# Designing a nanobody against a Prevotella DUF3127 protein

The target is a DUF3127 domain-containing protein from Prevotella, possibly just one domain of it. The binder is a 115-residue nanobody, numbered sequentially along its chain rather than by an antibody scheme. Every structure here, and every gain, loss or tie in binding, is a computational estimate rather than a measurement.

Target sequence: MEDLENVVFKVKALQPVVKGISQRDGQAWQRRDVVLEAEENVVYPDALVATLHGSMIEKFTLQEGDRLKVSLHYGVRQWQDRWFNDIRIIKFERV

Starting design: QVQLQESGGGLVQAGGSLRLSCAASGSAVSDNVITWYRQAPGKQREWVATMDPDGRTYYASSVEGRFTLSRDNAKNTVYLQMNSLKPEDTAVYYCNLWDGYTDYWGQGTQVTVSS

Co-folded model of the target and the binder:
Amino acid sequence: MEDLENVVFKVKALQPVVKGISQRDGQAWQRRDVVLEAEENVVYPDALVATLHGSMIEKFTLQEGDRLKVSLHYGVRQWQDRWFNDIRIIKFERV
Amino acid sequence: QVQLQESGGGLVQAGGSLRLSCAASGSAVSDNVITWYRQAPGKQREWVATMDPDGRTYYASSVEGRFTLSRDNAKNTVYLQMNSLKPEDTAVYYCNLWDGYTDYWGQGTQVTVSS
């Protein structure tokens, strides 16, 4: 995985923290989607949604407007026979 | 002051195993993101594996299924169990601790896999 990209992303939006209890094992979970937009001077910059999971949310805080280089895990999840991206923030560097 | 010390490297034949250790002081491994990287001579440093504070693990495709991260919080140490080693795994292995703001690095430990 190529986590050390030199692209600077801006935090365009922070979605609300979503919490739940896993039906499988009863464990609490939480996630927060982060909209990352490449810092480029075009009408539609490259963008993606990446997620902070679990205690990452409290320990590694972000704000809208933060400028970051990010390390991402590029995953998928399957739900009802459909595949979805599951892109996770592993770490980041503030620029 | 966060400090990291890698150990457990050495010379091993292909197909063999090694366990690397990353002992931390100054911050708990369970509060931080711990990452192993490796660098072979003349190559760029390559991501190997990461453990987040909740204990979730992520692996590079080249090592998945062969390498396993674990930790011992009482010893403040993260382990990289490396099985089914290949000559392509030969590199200096570096431990990194990221606290949300700063990356801290160890000095590295050499792993050499002979055919």
């Amino acid at each position: 995985m190529e986590d050390l990209e030199n692209v600077v992303f801006k935090v365009k939006a922070l979605q609300p923290v979503v919490k739940g209890i896993s039906q499988r094992d009863g464990q609490a979970w939480q996630r927060r989607d982060v909209v990352l937009e490449a810092e480029e001077n075009v009408v539609y910059p490259d963008a993606l949604v990446a997620t902070l999971h679990g205690s990452m949310i409290e320990k590694f805080t972000l704000q809208e407007g933060d400028r970051l280089k990010v390390s991402l895990h590029y995953g998928v999840r399957q739900w009802q026979d459909r595949w979805f991206n599951d892109i996770r923030i592993i770490k980041f560097e503030r620029v | 002051q966060v400090q990291l010390q890698e150990s457990g490297g050495g010379l091993v034949q292909a197909g063999g195993s090694l366990r690397l250790s990353c002992a931390a002081s100054g911050s708990a491994v369970s509060d931080n993101v711990i990452t192993w990287y490796r660098q072979a001579p003349g190559k760029q440093r390559e991501w190997v594996a990461t453990m987040d504070p909740d204990g979730r693990t992520y692996y590079a495709s080249s090592v998945e299924g062969r390498f396993t991260l674990s930790r011992d919080n009482a010893k403040n140490t993260v382990y990289l169990q490396m099985n089914s080693l290949k000559p392509e795994d030969t590199a200096v292995y570096y431990c990194n601790l990221w606290d949300g703001y700063t990356d801290y690095w160890g000095q590295g430990t050499q792993v050499t896999v002979s055919s």

The starting design sits across a short helix and neighboring strands of the target. At the helix, binder D54 hydrogen bonds to target S55, and binder D31 forms a salt bridge with target K59. Binder P53 rests against target M56, K59 and the loop residue F60, which binder V33 also touches.

On the strands, binder T50 meets target I90, and binder Y58 lies over target H73, R88 and I90. From CDR3, W98 packs against target F60, K91 and F92, while N96 and D103 make polar contacts with target K91.

## 1. Y101K and D103N

Swapping Y to K at position 101 and D to N at position 103 raises the predicted affinity. Both sit in CDR3. Y101 only grazes target R94, and K101 has no steady partner. At 103, the salt bridge to target K91 becomes a hydrogen bond from a neutral amide.

These contacts do not explain the gain, and neither swap can be credited alone. Both are carried forward in the best design so far.

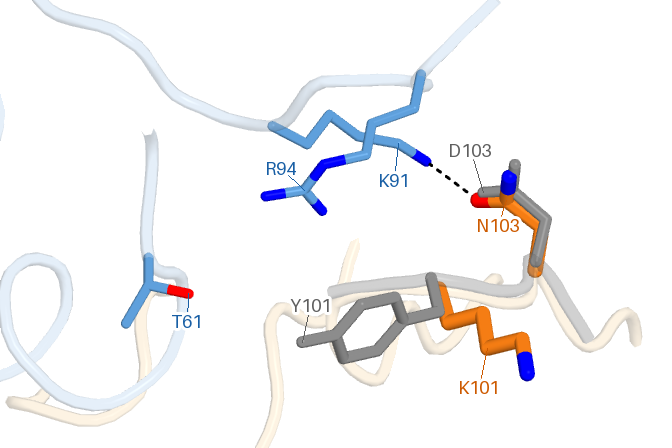
D103N and Y101K near target T61, K91 and R94, with old side chains in gray, new ones in orange and target residues in blue. Throughout, dashed lines are the polar contacts of just the one model drawn; a bond that most other predictions lack is treated as absent in the text.

## 2. T50P and D54Q

Changing T to P at position 50 and D to Q at position 54 is predicted to be very unfavorable for binding. The variant has no reliable pose.

Before these CDR2 swaps, T50 touches target I90, and D54 hydrogen bonds to both the side chain and backbone of target S55. Proline can disrupt a strand, and glutamine is longer than aspartate and uncharged, so either could be responsible. Neither is kept.

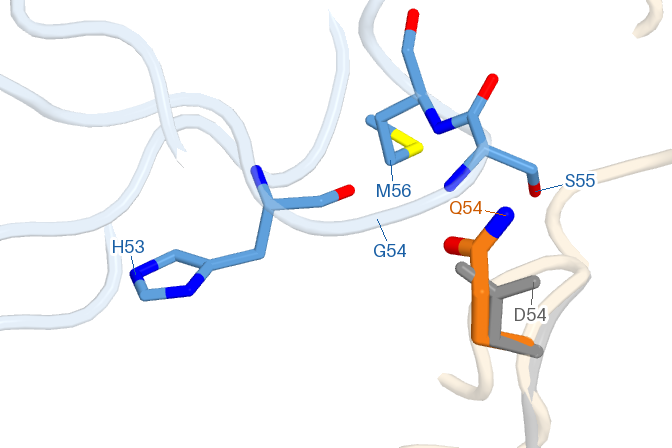
D54Q beside target H53, G54, S55 and M56, with the variant laid onto the earlier pose.

## 3. Y58R

The mutant with Y to R at position 58 should bind less avidly than the best design so far. In CDR2, Y58 covers target H73, R88 and I90 and hydrogen bonds to R88.

Arginine still reaches H73 and R88, but loses I90 and the hydrogen bond, and brings a positive charge close to R88. That repulsion plausibly contributes to the loss, despite new packing by binder W47 on target H73 and I90. Y58 stays.

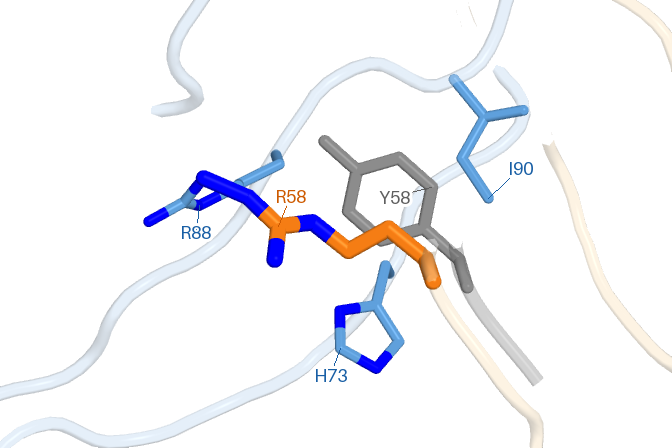
Y58R with target H73, R88 and I90.

## 4. R56N

Upon swapping R to N at position 56, the complex is expected to form about as readily. This CDR2 arginine leans on target H53 but sits near the like-charged target R88. Asparagine gives up both the packing and the repulsion, which may roughly cancel.

Elsewhere, binder D31 trades its salt bridge with target K59 for a backbone hydrogen bond. The swap is not carried forward.

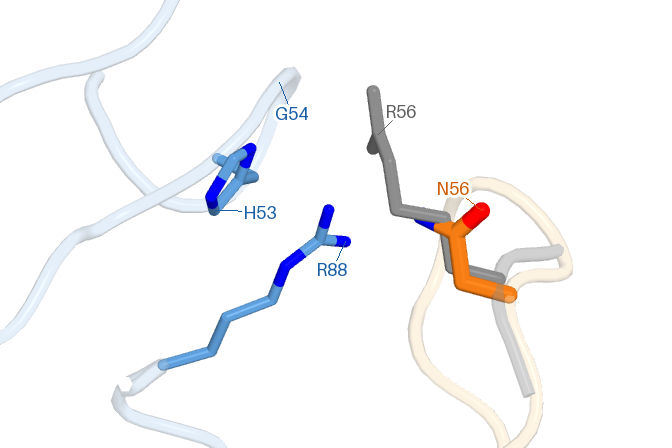
R56N near target H53, G54 and R88.

## 5. R56N and Y58R

With R to N at position 56 and Y to R at position 58 together, affinity will probably decrease. N56 again has no lasting contact, and R58 again places its charge beside target R88.

Since R56N alone is about neutral, the loss most likely comes from position 58. Removing the neighboring arginine does not compensate, and both swaps are dropped.

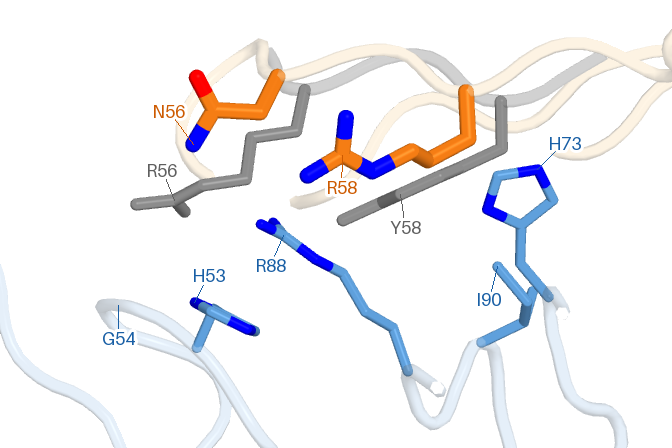
Y58R and R56N with target H53, G54, H73, R88 and I90.

## 6. P53Y

The binder is modified by P to Y at position 53, and its predicted affinity falls. Tyrosine touches the same target residues as this CDR2 proline: M56, K59 and F60.

Around it, however, binder D31 loses its salt bridge, V33 leaves target F60 and T50 leaves target I90, while binder Y37 picks up target D3. The large ring may be nudging its neighbors out of place. P53 remains.

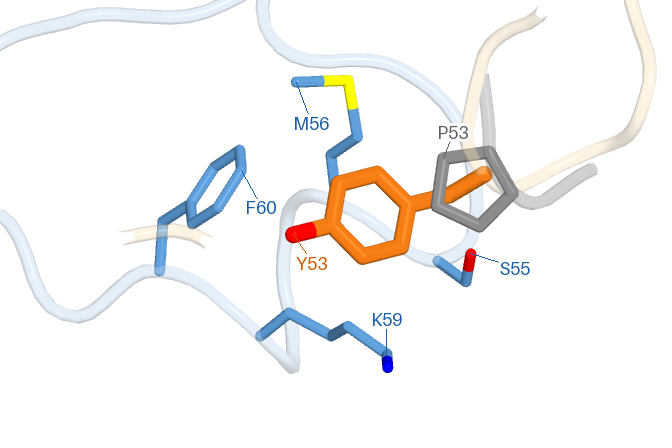
P53Y against target S55, M56, K59 and F60.

## 7. T50Y and W98F

Swapping T to Y at position 50 and W to F at position 98 is computed to favor binding. Where threonine touches only target I90, tyrosine also lies against target H73 and hydrogen bonds to it. F98 keeps the packing on target F60, K91 and F92, but lacks tryptophan's hydrogen bond to the F92 backbone.

The pose shifts. Binder Y37 now hydrogen bonds to target S71, and binder N32 and the D31 backbone to target K59. The D31 salt bridge goes, and P53 draws away from target K59 and F60. A longer side chain at 50 and a smaller one at 98 may seat the binder better, though their shares cannot be separated. Both enter the best design so far.

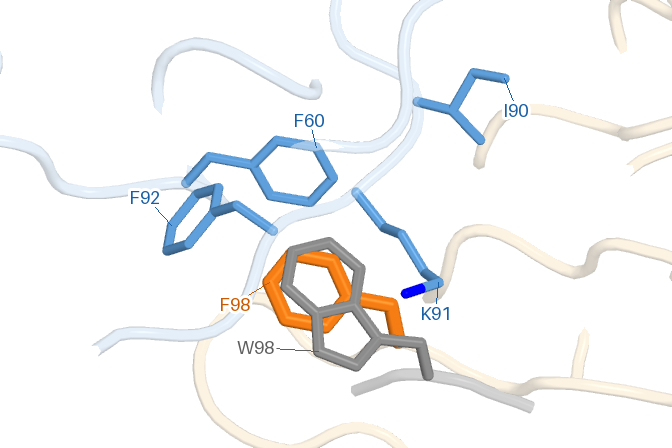
W98F among target F60, I90, K91 and F92.

## 8. Y50L and F98M

The mutant with Y to L at position 50 and F to M at position 98 should bind far less avidly than the best design so far. It settles into no dependable pose.

Leucine cannot make Y50's hydrogen bond to target H73, and methionine replaces the flat ring against target F60 and F92 with a flexible chain. Hydrophobic character alone seems insufficient at one or both sites. The aromatics stay.

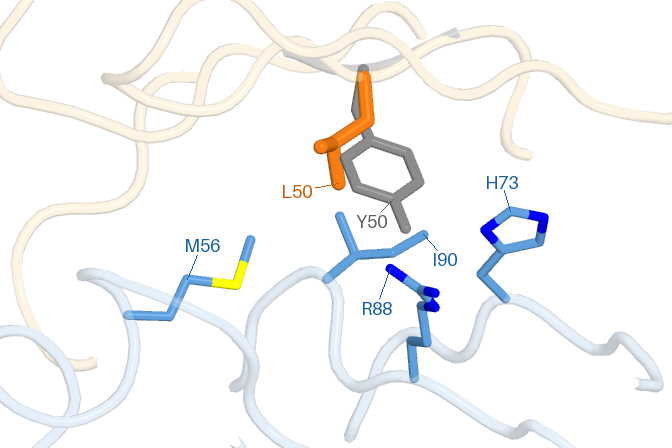
Y50L near target M56, H73, R88 and I90, with the variant superimposed on the earlier pose.

## 9. D54I and F98M

After D to I at position 54 and F to M at position 98, the complex is predicted to form much less readily. Its arrangement is uncertain.

Isoleucine has no polar side-chain group to take over D54's hydrogen bonds with target S55, and position 98 again loses its ring. Either could account for the drop, and neither swap is retained.

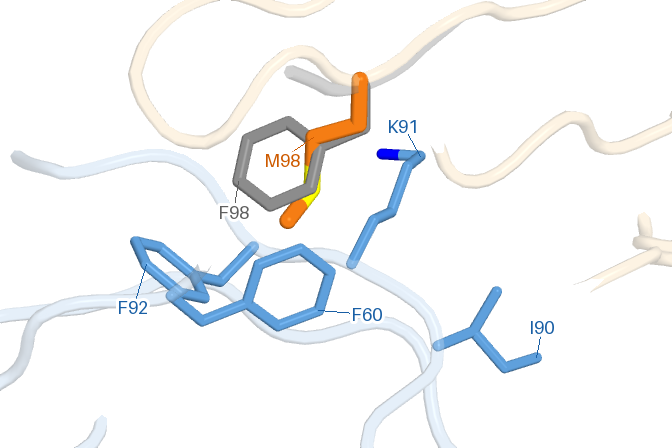
F98M near target F60, I90, K91 and F92, with the variant laid onto the earlier pose.

## 10. N32Y

With N to Y at position 32, affinity will probably stay about where it is. In CDR1, N32 hydrogen bonds to target K59, whereas tyrosine finds no consistent contact. Binder P53 regains its packing on K59.

The hydrogen bond therefore looks dispensable, as is common for one made to an exposed, mobile lysine. N32 is left in place.

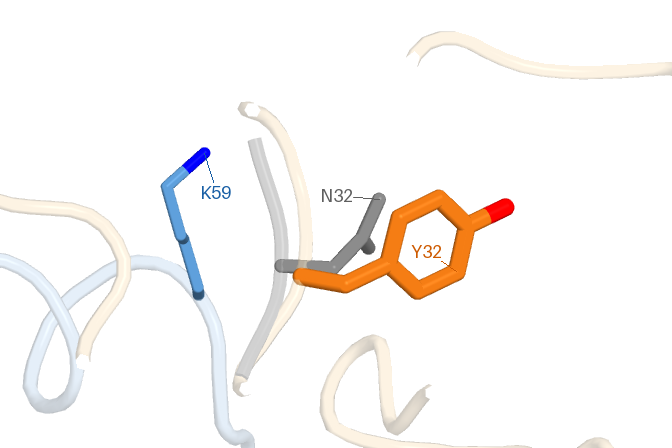
N32Y beside target K59.

## 11. Y50Q and G100W

The binder takes Y to Q at position 50 and G to W at position 100, and its modelled affinity falls sharply. No trustworthy pose emerges.

Glutamine can hydrogen bond, but offers no ring to target H73 and I90. G100 in CDR3 only brushes target K59, F60, F92 and R94, and there may be no room among them for tryptophan. The two effects cannot be told apart, and both swaps are discarded.

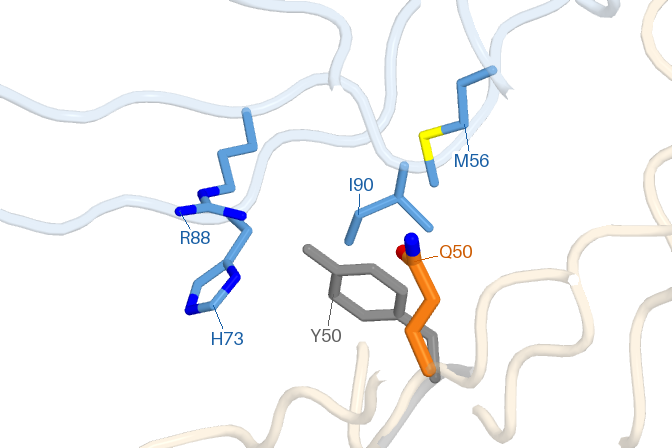
Y50Q near target M56, H73, R88 and I90, with the variant overlaid on the earlier pose.

## 12. Y50F and F98M

Changing Y to F at position 50 and F to M at position 98 is predicted to be highly unfavorable. The binder's placement is again unresolved.

Phenylalanine removes just the hydroxyl of Y50, and with it the likely source of the hydrogen bond to target H73. This does not show that the hydroxyl is essential, because F98M accompanies the same large drop in variants 8 and 9 and could be the common cause. Neither swap is kept.

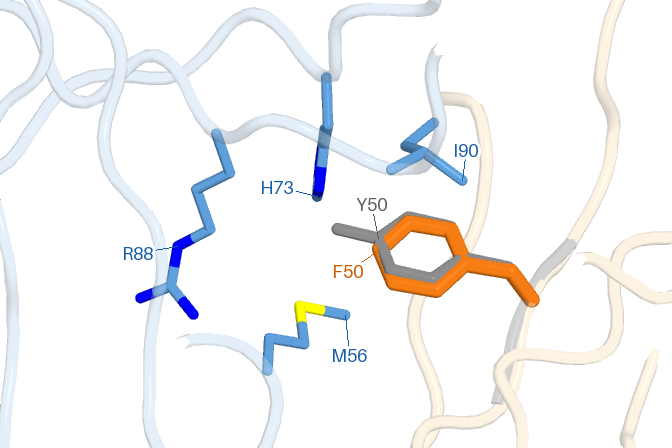
Y50F near target M56, H73, R88 and I90, with the variant laid onto the earlier pose.

## 13. F98Y

The mutant with F to Y at position 98 should bind far less avidly than the best design so far. One added hydroxyl is enough to leave it without a credible pose.

F98 sits among target F60, K91 and F92, where a polar tip might clash or be buried without a partner. Tryptophan fits here in the earlier pose, so size alone is an unlikely explanation. F98 stays.

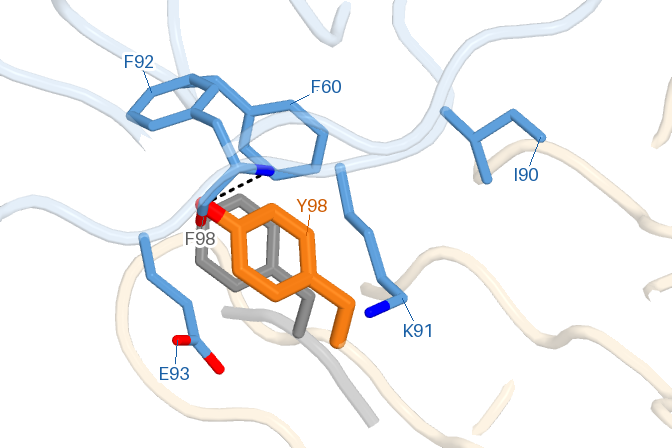
F98Y with target F60, I90, K91, F92 and E93.

## 14. D31R and D52N

Upon swapping D to R at position 31 and D to N at position 52, the complex is expected to form far less readily. No pose can be assigned with confidence.

D31 reaches target K59 through a backbone hydrogen bond, and D52 only skims target M56, so direct side-chain contacts explain little. Arginine near K59 could be repelled, or D52 may help shape CDR2. Both aspartates remain.

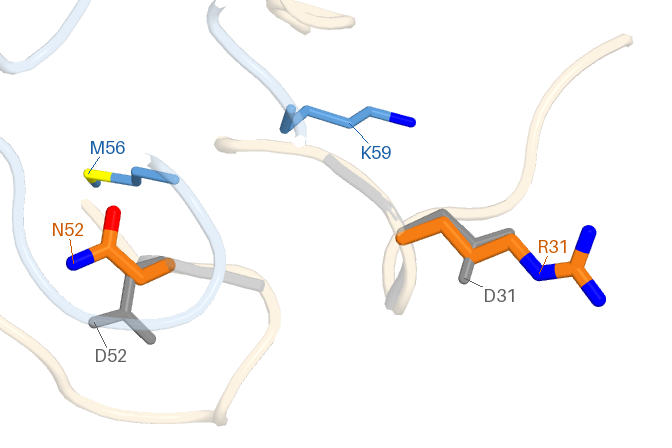
D52N and D31R near target M56 and K59, with the variant superimposed on the earlier pose.

## 15. V33Y and F98W

With V to Y at position 33 and F to W at position 98, affinity will probably decrease steeply. The variant lacks a well-defined pose.

V33 in CDR1 nestles against target M56 and F60, and F98 also touches F60, so enlarging both may overcrowd this patch. The starting design accommodates W98, which casts suspicion on Y33, but tryptophan may also fit poorly once Y50 is present. Both swaps are dropped.

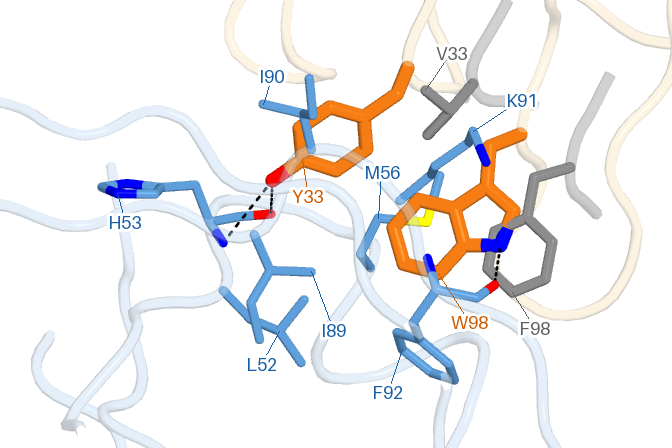
F98W and V33Y with target residues including M56, I90, K91 and F92.

## 16. P53I

The binder is modified by P to I at position 53, and its predicted affinity rises. In the current pose, proline touches only target M56, while isoleucine spreads along the helix over S55, M56 and K59.

Binder D52 now packs on target M56, D54 rests against target S55, and G100 forms a backbone-to-backbone hydrogen bond with target T61. Binder N32 loses its bond to K59, and V33 leaves M56. A medium, branched side chain appears to suit this helix face, although tyrosine, for comparison, was tried only in the earlier pose. I53 joins the best design so far.

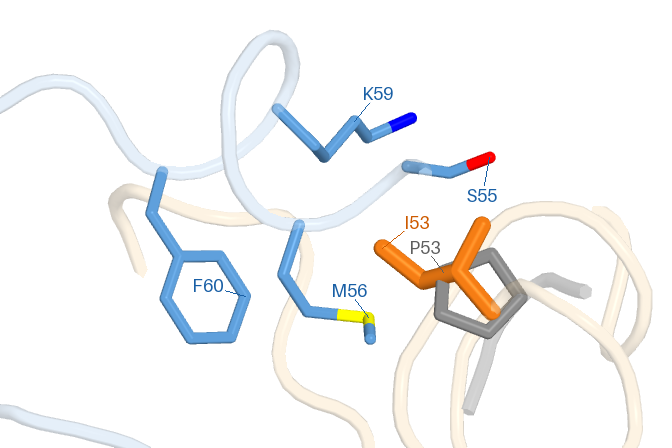
P53I against target S55, M56, K59 and F60.

## 17. Y50R

Swapping Y to R at position 50 is computed to be very unfavorable for binding. Arginine keeps target I90 but abandons H73, instead forming salt bridges with target D3 and E5 and a hydrogen bond with S71.

Meanwhile, binder V33 leaves target F60, T35 leaves target I90, and Y37 switches from target S71 to K91. The new salt bridges apparently do not repay this rearrangement of the packing. Y50 stays.

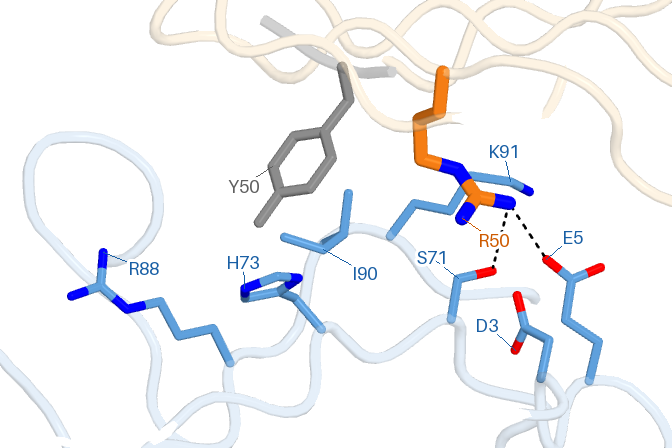
Y50R with target D3, E5, S71, H73, R88, I90 and K91.

## 18. I34E and K101S

The mutant with I to E at position 34 and K to S at position 101 should bind much less avidly than the best design so far. Neither isoleucine nor glutamate at 34 holds a target contact, and position 101 stays at the fringe near target R94.

Yet binder T35 loses target I90, Y37 loses target S71, and W47 loses its hydrogen bond to the target L72 backbone. This part of CDR1 usually points a side chain into the nanobody core, so a buried charge at 34 could distort the binding face. That is not tested separately, and neither swap is kept.

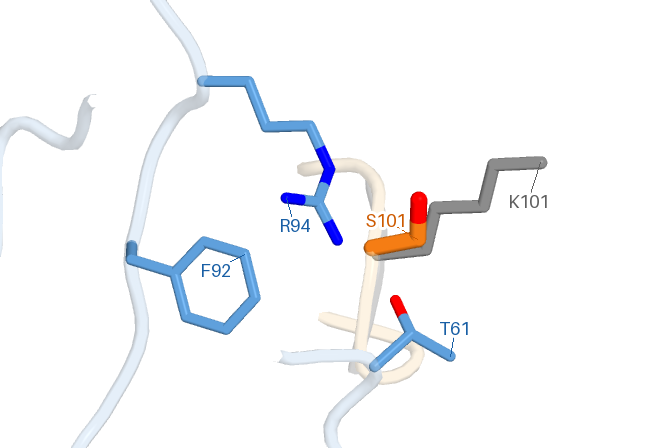
K101S near target T61, F92 and R94.

## What the predictions favor

The best design overall is variant 16, which carries T50Y, P53I, W98F, Y101K and D103N. It is predicted to bind far better than the starting design, and its interface is modelled with confidence.

Final design: QVQLQESGGGLVQAGGSLRLSCAASGSAVSDNVITWYRQAPGKQREWVAYMDIDGRTYYASSVEGRFTLSRDNAKNTVYLQMNSLKPEDTAVYYCNLFDGKTNYWGQGTQVTVSS

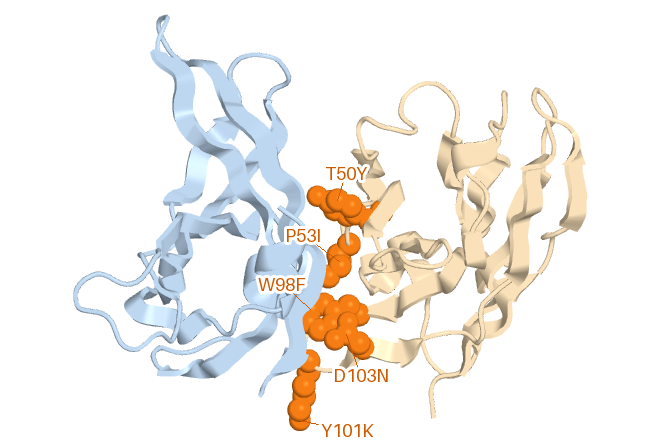
The final complex, with the target in pale blue, the binder in pale orange and side chains that differ from the start as orange spheres.

On the target's strands, the predictions favor aromatic side chains over H73, R88 and I90. Binder Y50 and Y58 combine ring packing with hydrogen bonds, supported by framework W47 and Y37. At target F60, K91 and F92, they favor phenylalanine at binder position 98, with a compact V33 nearby. Neutral N96 and N103, together with W105, lie against target K91.

Along the target's helix, they favor a branched hydrophobic residue at binder position 53 and a short hydrogen-bonding one such as D54 at target S55. Binder G100 lies close enough to bond with the target T61 backbone. Binder positions 32 and 56 each tolerate the one swap tried.

The clearest things to avoid are arginine at binder position 50 or 58 and tyrosine at 98, along with tyrosine at 53 in the earlier pose. Paired swaps also suggest caution with methionine at 98, bulk at 33 or 100, charge at 34, and replacing the aspartates at 31, 52 and 54. Across these variants, predicted binding seems to follow close-fitting packing more than salt bridges.